User: The target is a YdhG-like domain-containing protein from Streptomycetaceae.

Target sequence: MDRVQEYIDAIPPGHRPLFDRVSGLILKEFPQVSVALSYGMPTYRVGKRRLYIGVWWHGVSIYGWGTDRDGGFSARHPTLISGKATIRLRSMDMAAVTDDELRALIRAALTA

Starting minibinder: PSEATRQQAKKYLAEIVKVILSFYLKGNKEPEFKEAGLNIMADGFKRIKEVMKEYGLTNQELKDVVIAVLNQ

Predicted starting complex, target first:
């Protein structure tokens, strides 16, 4: 079994829809993306760029972006930012964050 | 919290500890990924504090989890 698929299969049901939303948008935007585990979490690689999508006790976190490469996400959603460069999404945040905002983040982070 | 909930919280801690140790032991040797690794590790330490606070875990319980992960 694929190690990434094993990780995904083990995601708690309460966080799976949020993970699937983020992952699905990455795969749709970059159909050629390479996916592997890095730091124990699914990591989406396009060339020399990577996005790390980790599922934790409270929800889904997104790493590997920067404020200059996030499509304005951190400026629009400062309450979702933890520390310097972590986006934390909970199931309750799904309605407040649009797919277009996530796609803008994904494009900014993964485009060279 | 129930003993089952407490054991689940310790599993959360163990997963966080594994991520931190993975960075610490293997490092990210590629410069373009160093910043992401440091941010993931820093977030990991913050999550440990949050889990311990939410579930009332003790420093001894954290030590036990760290030792258990190191012995794997």

All structures and effects on binding here are computed predictions, not measurements. How is binding affected by R47M?

Model: Very positively, in the prediction. The binder's Arg47, in helix 2, lies against the target's Trp56 and hydrogen-bonds to Ser61, but also sits beside the target's positively charged Arg88. Met47 gives up the hydrogen bond and rests against both Trp56 and Trp57 of the target. Replacing charge repulsion with nonpolar contact probably explains the gain. This mutant becomes the best design so far.

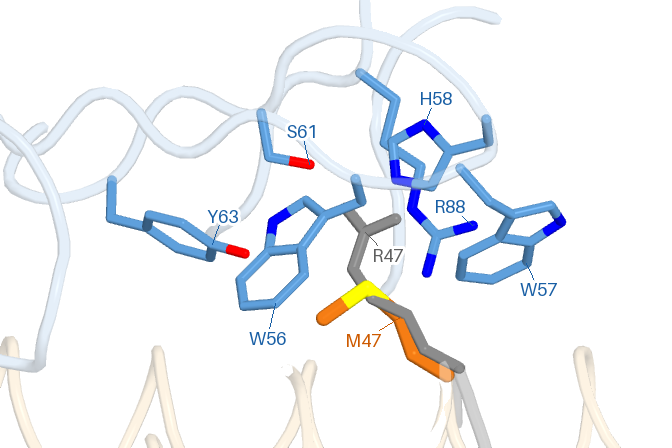
R47M, with the old side chain gray, the new one orange, and target residues including Trp56, Trp57 and Arg88 blue. Each close-up shows one of several predicted models, with close polar atoms joined by dashes; only those that persist from model to model count as bonds in the text.

User: How does Y12E/N39G fare against that design?

Model: It is predicted to fare worse. In helix 1, Glu12 touches the target's Trp57 as Tyr12 does, but the binder's Glu54 loses its hydrogen bond to that tryptophan. In helix 2, Gly39 gives up the asparagine's contact with the target's Ala85 and only grazes Thr86. Either mutation could be responsible, and neither is kept.

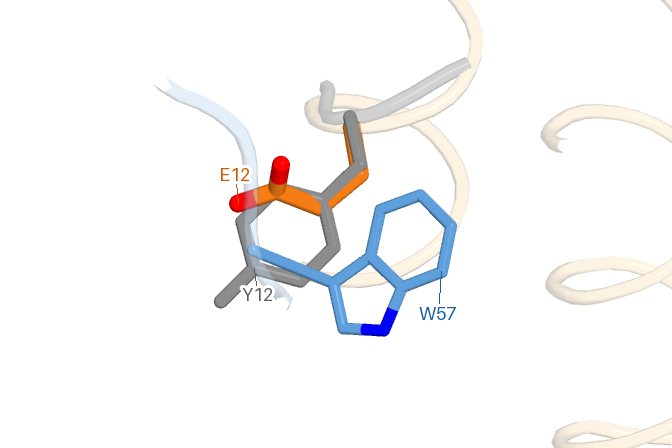
Y12E beside the target's Trp57.

User: What is the expected affinity change for F23W/E30Q?

Model: None to speak of. Trp23 leans on the target's Tyr39 just as Phe23 does. In the binder's loop, Gln30 loses the glutamate's salt bridge to the target's Arg50, while the binder's Phe33 gains a backbone hydrogen bond to Tyr39. These effects may be small or may cancel, and the pair is set aside.

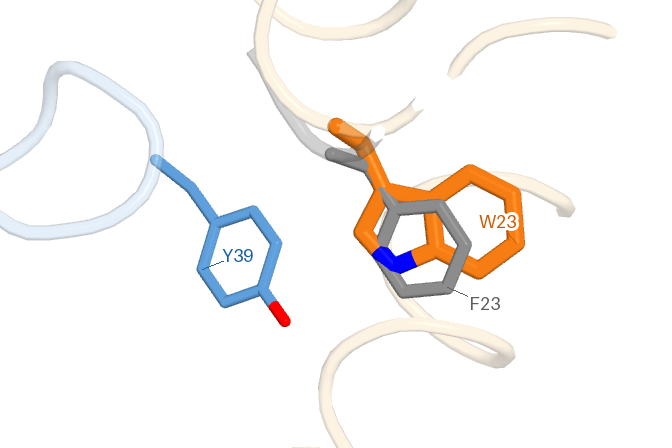
F23W next to the target's Tyr39.

User: How is binding affected by Y12K?

Model: Negatively, as modelled. Lys12 still reaches the target's Trp57, but the binder's Glu50 and Glu54 both lose contact with that ring. Tyrosine may hold the tryptophan where helix 2 can meet it, something a flexible, charged chain would do less well. Tyr12 stays.

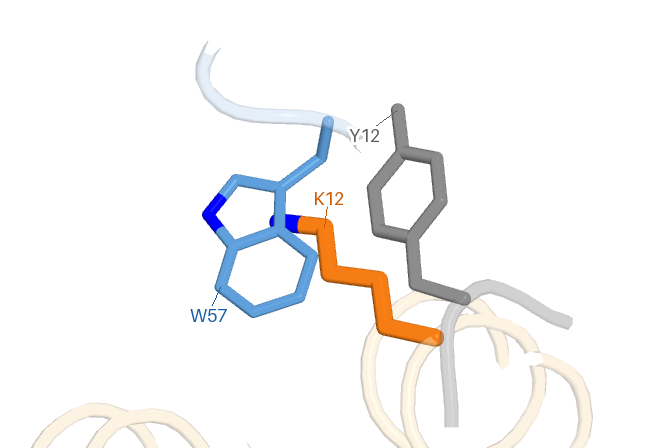
Y12K with the target's Trp57.

User: How does Y12M compare with the best design so far?

Model: Its predicted binding is weaker. Met12 keeps the contact with the target's Trp57, yet the binder's Glu54 again loses its hydrogen bond there, and its Ile40 parts from the target's Met41. Since a nonpolar replacement also falls short, the aromatic ring itself seems to matter, and Tyr12 is retained.

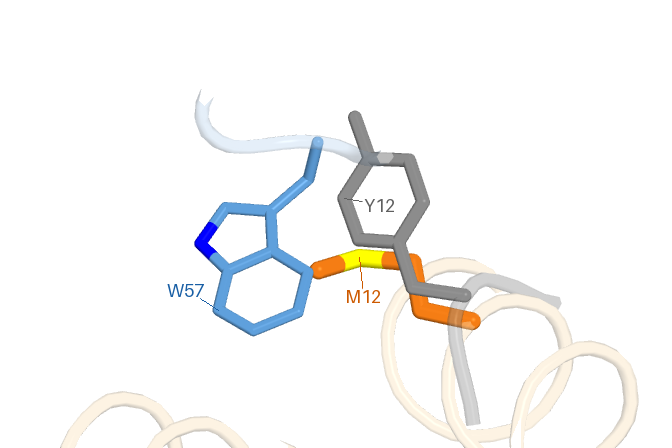
Y12M alongside the target's Trp57.

User: What affinity change is expected for F23V?

Model: An increase. Val23, in helix 1, preserves the contact with the target's Tyr39, and the binder's Ser22 now meets that ring too. A compact side chain may let the helix settle against the tyrosine more easily than phenylalanine or tryptophan does. F23V joins R47M in the best design so far.

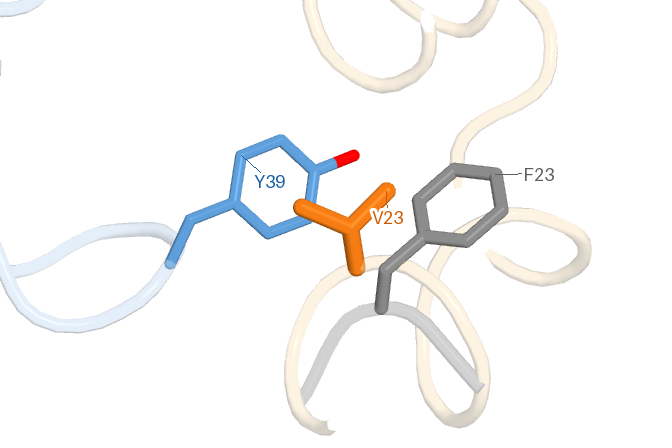
F23V beside the target's Tyr39.

User: What does V51F/E54F do to binding?

Model: It is predicted to weaken it. Both positions lie in helix 2 near the target's Trp57. Phe51 touches that ring as valine does, but Phe54 loses the glutamate's hydrogen bond and finds no lasting partner. The lost bond or the added bulk could be the cause, and both mutations are dropped.

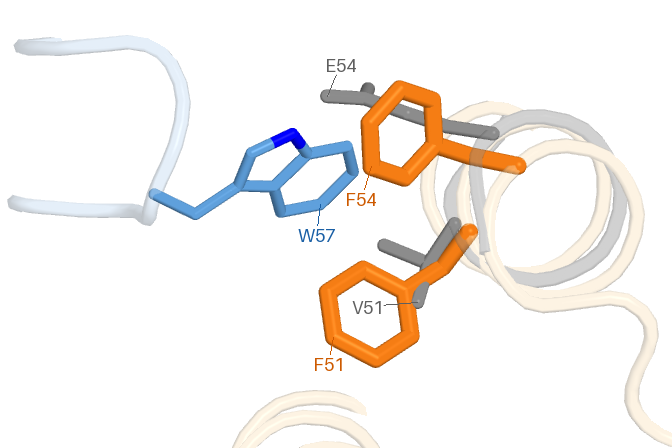
V51F/E54F with the target's Trp57.

User: How does the E15Y mutant fare?

Model: About equally, by the prediction. Glu15, in helix 1, only brushes the target's Trp56. Tyr15 lies against the target's Trp56 and Tyr7, and hydrogen-bonds to Tyr7 and the backbone of Gly40. The contacts don't explain why this brings no benefit, and the mutation is not carried forward.

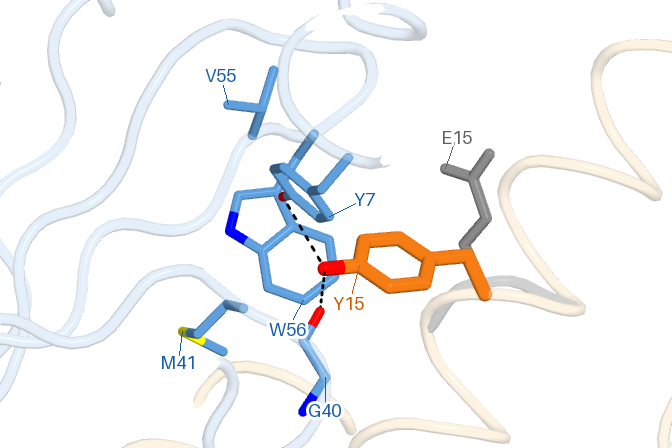
E15Y among target residues including Tyr7, Gly40 and Trp56.

User: What is the expected affinity change for D43E?

Model: Essentially none. Asp43, in helix 2, forms a salt bridge with the target's Arg88 and a hydrogen bond with its Tyr63. Glu43 keeps the salt bridge and still lies against the target's Tyr63 and Thr86, but hydrogen-bonds to Ser82 instead. This polar patch appears to accept either acid. Asp43 stays.

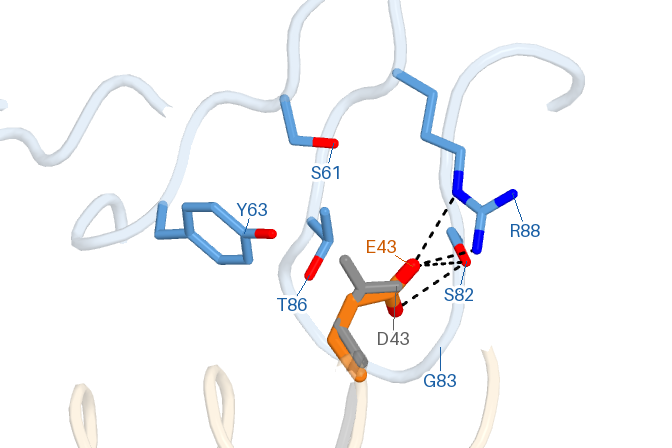
D43E near the target's Tyr63, Ser82, Thr86 and Arg88.

User: How is binding affected by I40L/D43S?

Model: Negatively, according to the prediction. In helix 2, Leu40 keeps the isoleucine's contacts with the target's Tyr39, Met41 and Tyr63 but misses Tyr52. Ser43 still hydrogen-bonds to the target's Tyr63 but cannot form the salt bridge with Arg88. Both losses are plausible costs that this mutant cannot separate, and neither mutation is kept.

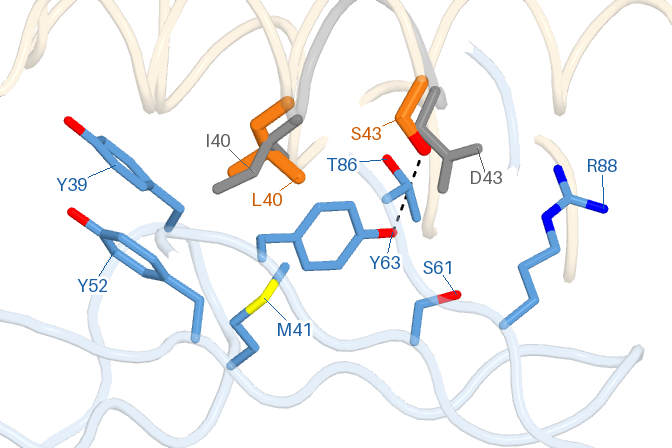
I40L/D43S with target residues including Tyr39, Tyr52, Tyr63 and Arg88.

User: How does N39V fare against the best design so far?

Model: It is modelled to fare about equally. The binder's Val39 touches the target's Ala85 as Asn39 does, which suggests that this contact has no need of the amide group. Asn39 remains.

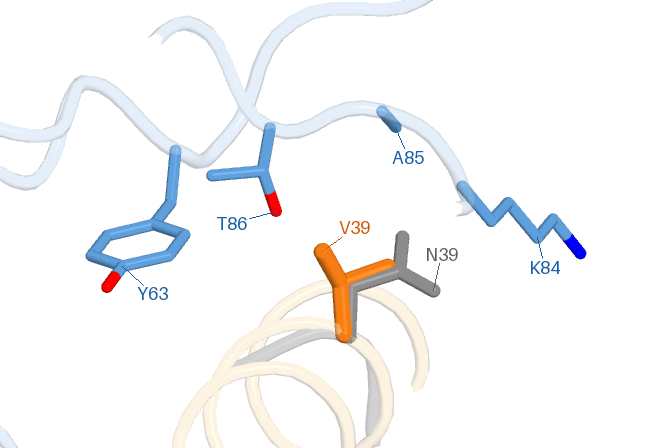
N39V near the target's Tyr63, Lys84, Ala85 and Thr86.

User: Is V19M expected to change affinity?

Model: Not appreciably. Met19, in helix 1, rests on the target's Trp56 like the valine. Elsewhere, the binder's Ile16 gains contact with the target's Trp57, while the binder's Glu30 and Ile40 lose the target's Arg50 and Met41, respectively. The longer side chain seems tolerated, but it is not adopted.

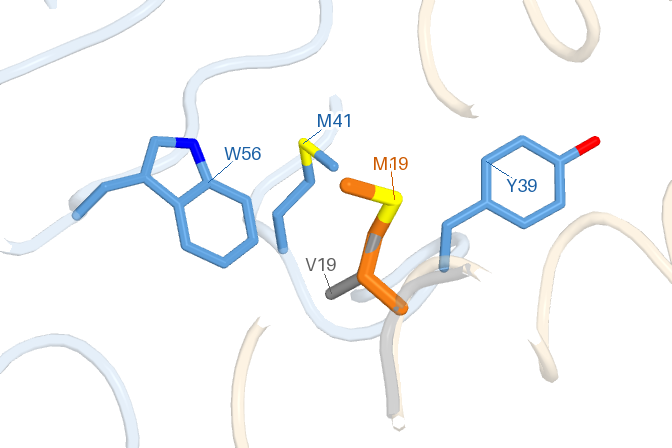
V19M with the target's Tyr39, Met41 and Trp56.

User: How does I16K affect binding?

Model: Very negatively, as computed. Ile16, in helix 1, lies against the target's Trp56. Lys16 leaves that ring and hydrogen-bonds to the backbone of the target's Val55, and the binder's Ser22, Glu30 and Glu50 lose contacts too. A polar bond is probably a poor substitute for nonpolar cover over the tryptophan. Ile16 stays.

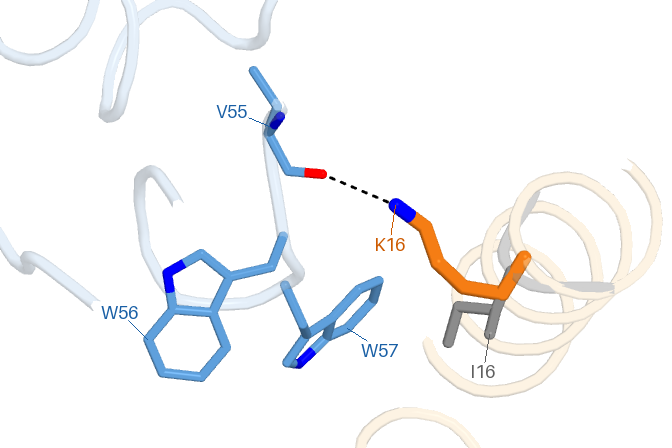
I16K beside the target's Val55, Trp56 and Trp57.

User: How does D43F fare?

Model: Far worse, in the prediction. Phe43 touches a broad stretch of the target, including Trp56, Tyr63, Thr86 and Arg88, but makes neither the aspartate's hydrogen bond nor its salt bridge. The binder's Lys46 also ends up near the like charge of Arg88. The ring likely covers polar groups without giving them partners, so Asp43 is retained.

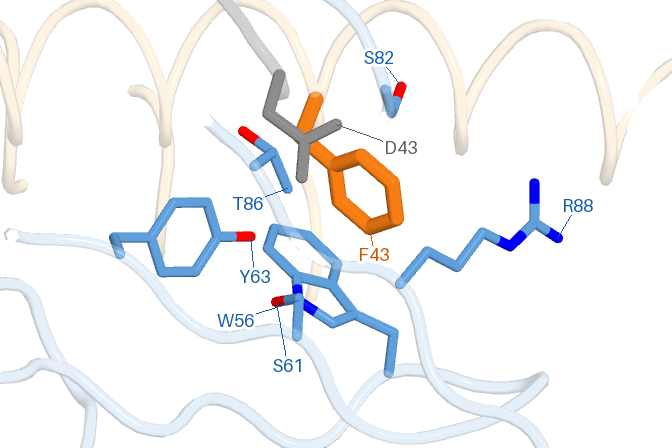
D43F among the target's Trp56, Ser61, Tyr63, Ser82, Thr86 and Arg88.

User: What is the expected affinity change for G27I/F33E?

Model: An increase. Position 27, in helix 1, only skims the target's Tyr39 before and after. In the loop, Phe33 simply leans on the target's Arg50, whereas Glu33 forms a salt bridge with it, hydrogen-bonds to the target's Ser38 and Tyr52, and makes a backbone hydrogen bond to Tyr39. The binder's Lys26 and Glu32 also gain contacts, though its Glu30 loses the bridge to Arg50. The new polar network is a plausible reason, but neither mutation is tested alone. Both enter the best design so far.

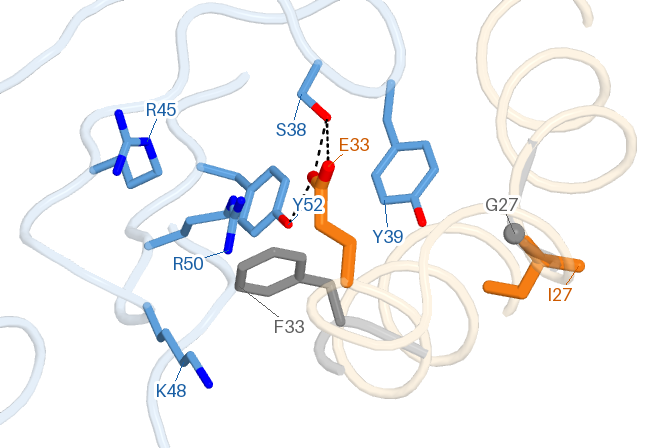
G27I/F33E with target residues including Ser38, Tyr39, Arg50 and Tyr52.

User: How is binding affected by E33M/G37F?

Model: Negatively, by the prediction. Met33 still touches the target's Arg50 but loses the glutamate's salt bridge and hydrogen bonds, and the binder's Lys26 and Glu32 lose polar links as well. In helix 2, Phe37 meets the target's Tyr39 and Tyr52, where glycine makes hardly any contact. The ring may fail to repay the lost network or may itself disrupt it. Neither mutation is kept.

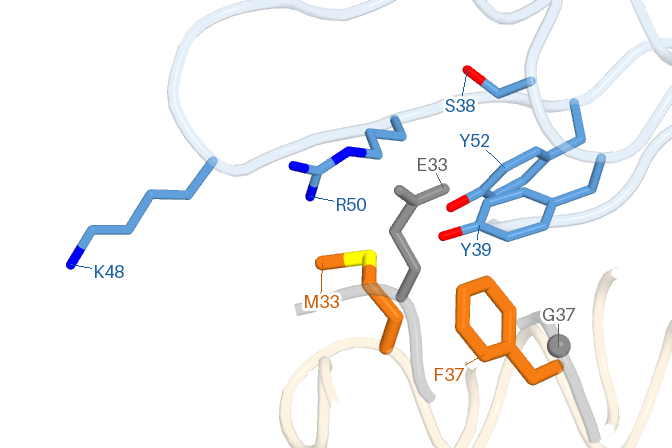
E33M/G37F near the target's Ser38, Tyr39, Lys48, Arg50 and Tyr52.

User: How does M47H compare with the best design so far?

Model: It is predicted to fare worse. His47 keeps the methionine's contacts with the target's Trp56 and Trp57, reaches His58 and Arg88, and hydrogen-bonds to Trp57, while the binder's Glu54 loses its own bond to that residue. Taken with arginine's result, this suggests that the site prefers a nonpolar side chain. Met47 stays.

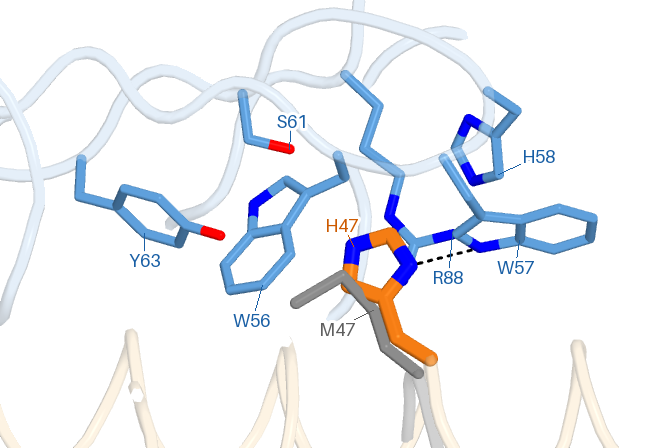
M47H among target residues including Trp56, Trp57, His58 and Arg88.

User: What affinity change is expected for S22D?

Model: None of note. Asp22, in helix 1, touches the target's Tyr39 as serine does and adds hydrogen bonds to the target's backbone at Tyr39 and Gly40. Meanwhile, the binder's Lys26 lets go of the target's Ser38 and Tyr39. Gain and loss may offset each other, and Ser22 remains.

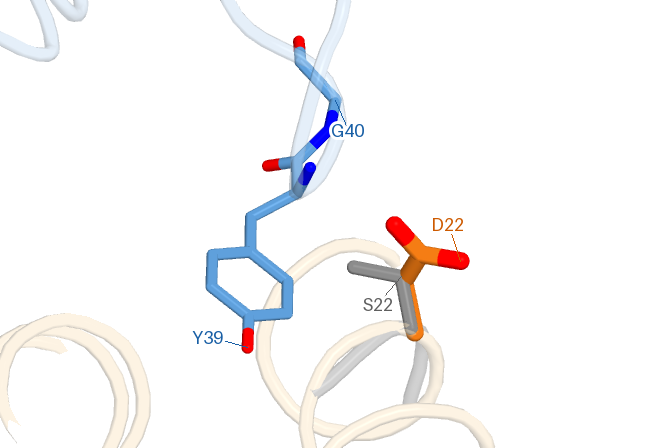
S22D beside the target's Tyr39 and Gly40.

User: How is binding affected by S22M?

Model: It isn't, really, as modelled. Met22 keeps the contact with the target's Tyr39 and extends to its Gly40. With serine, aspartate and methionine performing alike, this position appears permissive. The mutation is not carried forward.

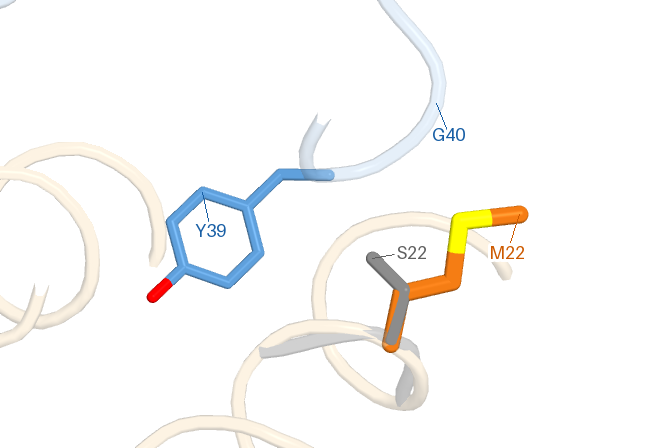
S22M with the target's Tyr39 and Gly40.

User: Which design is best overall?

Model: The one carrying F23V/G27I/F33E/R47M. It is predicted to bind far better than the starting design, and its interface is modelled with confidence.

Its sequence: PSEATRQQAKKYLAEIVKVILSVYLKINKEPEEKEAGLNIMADGFKMIKEVMKEYGLTNQELKDVVIAVLNQ

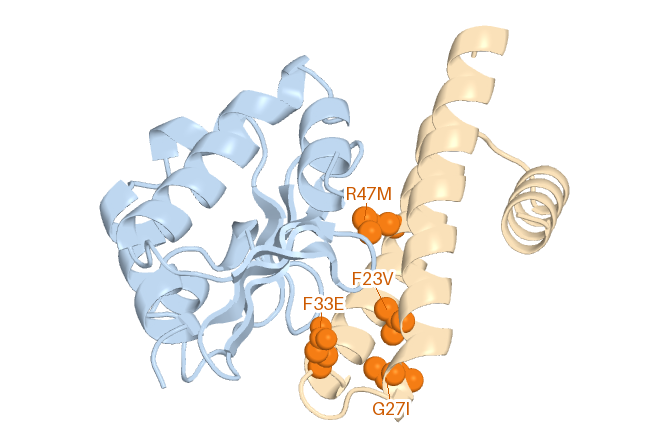
The whole final complex, with the target pale blue, the binder pale orange, and side chains that differ from the start as orange spheres.

User: What does this target want from a binder?

Model: The predictions favor nonpolar cover over the target's Trp56 and Trp57, with an aromatic Tyr12, an aliphatic Ile16 and a flexible Met47 on the binder, flanked by Val19, Val51 and a hydrogen bond from Glu54. Around the target's Tyr39 they favor a compact valine at binder position 23, while the binder's Ile40 spans the target's Tyr39, Met41, Tyr52 and Tyr63.

They also favor acids facing the target's arginines: aspartate or glutamate at binder position 43 for Arg88, and probably glutamate at 33 for Arg50, though that evidence comes from paired mutations. Binder positions 15, 19, 22 and 39 tolerate the single mutations tried.

The changes to avoid are a positive charge at binder position 16 or 47, histidine at 47, loss of the ring at 12, and a bulky nonpolar group at 43. Extra contacts alone do not raise predicted affinity, so each side chain should match the chemistry of the patch it faces.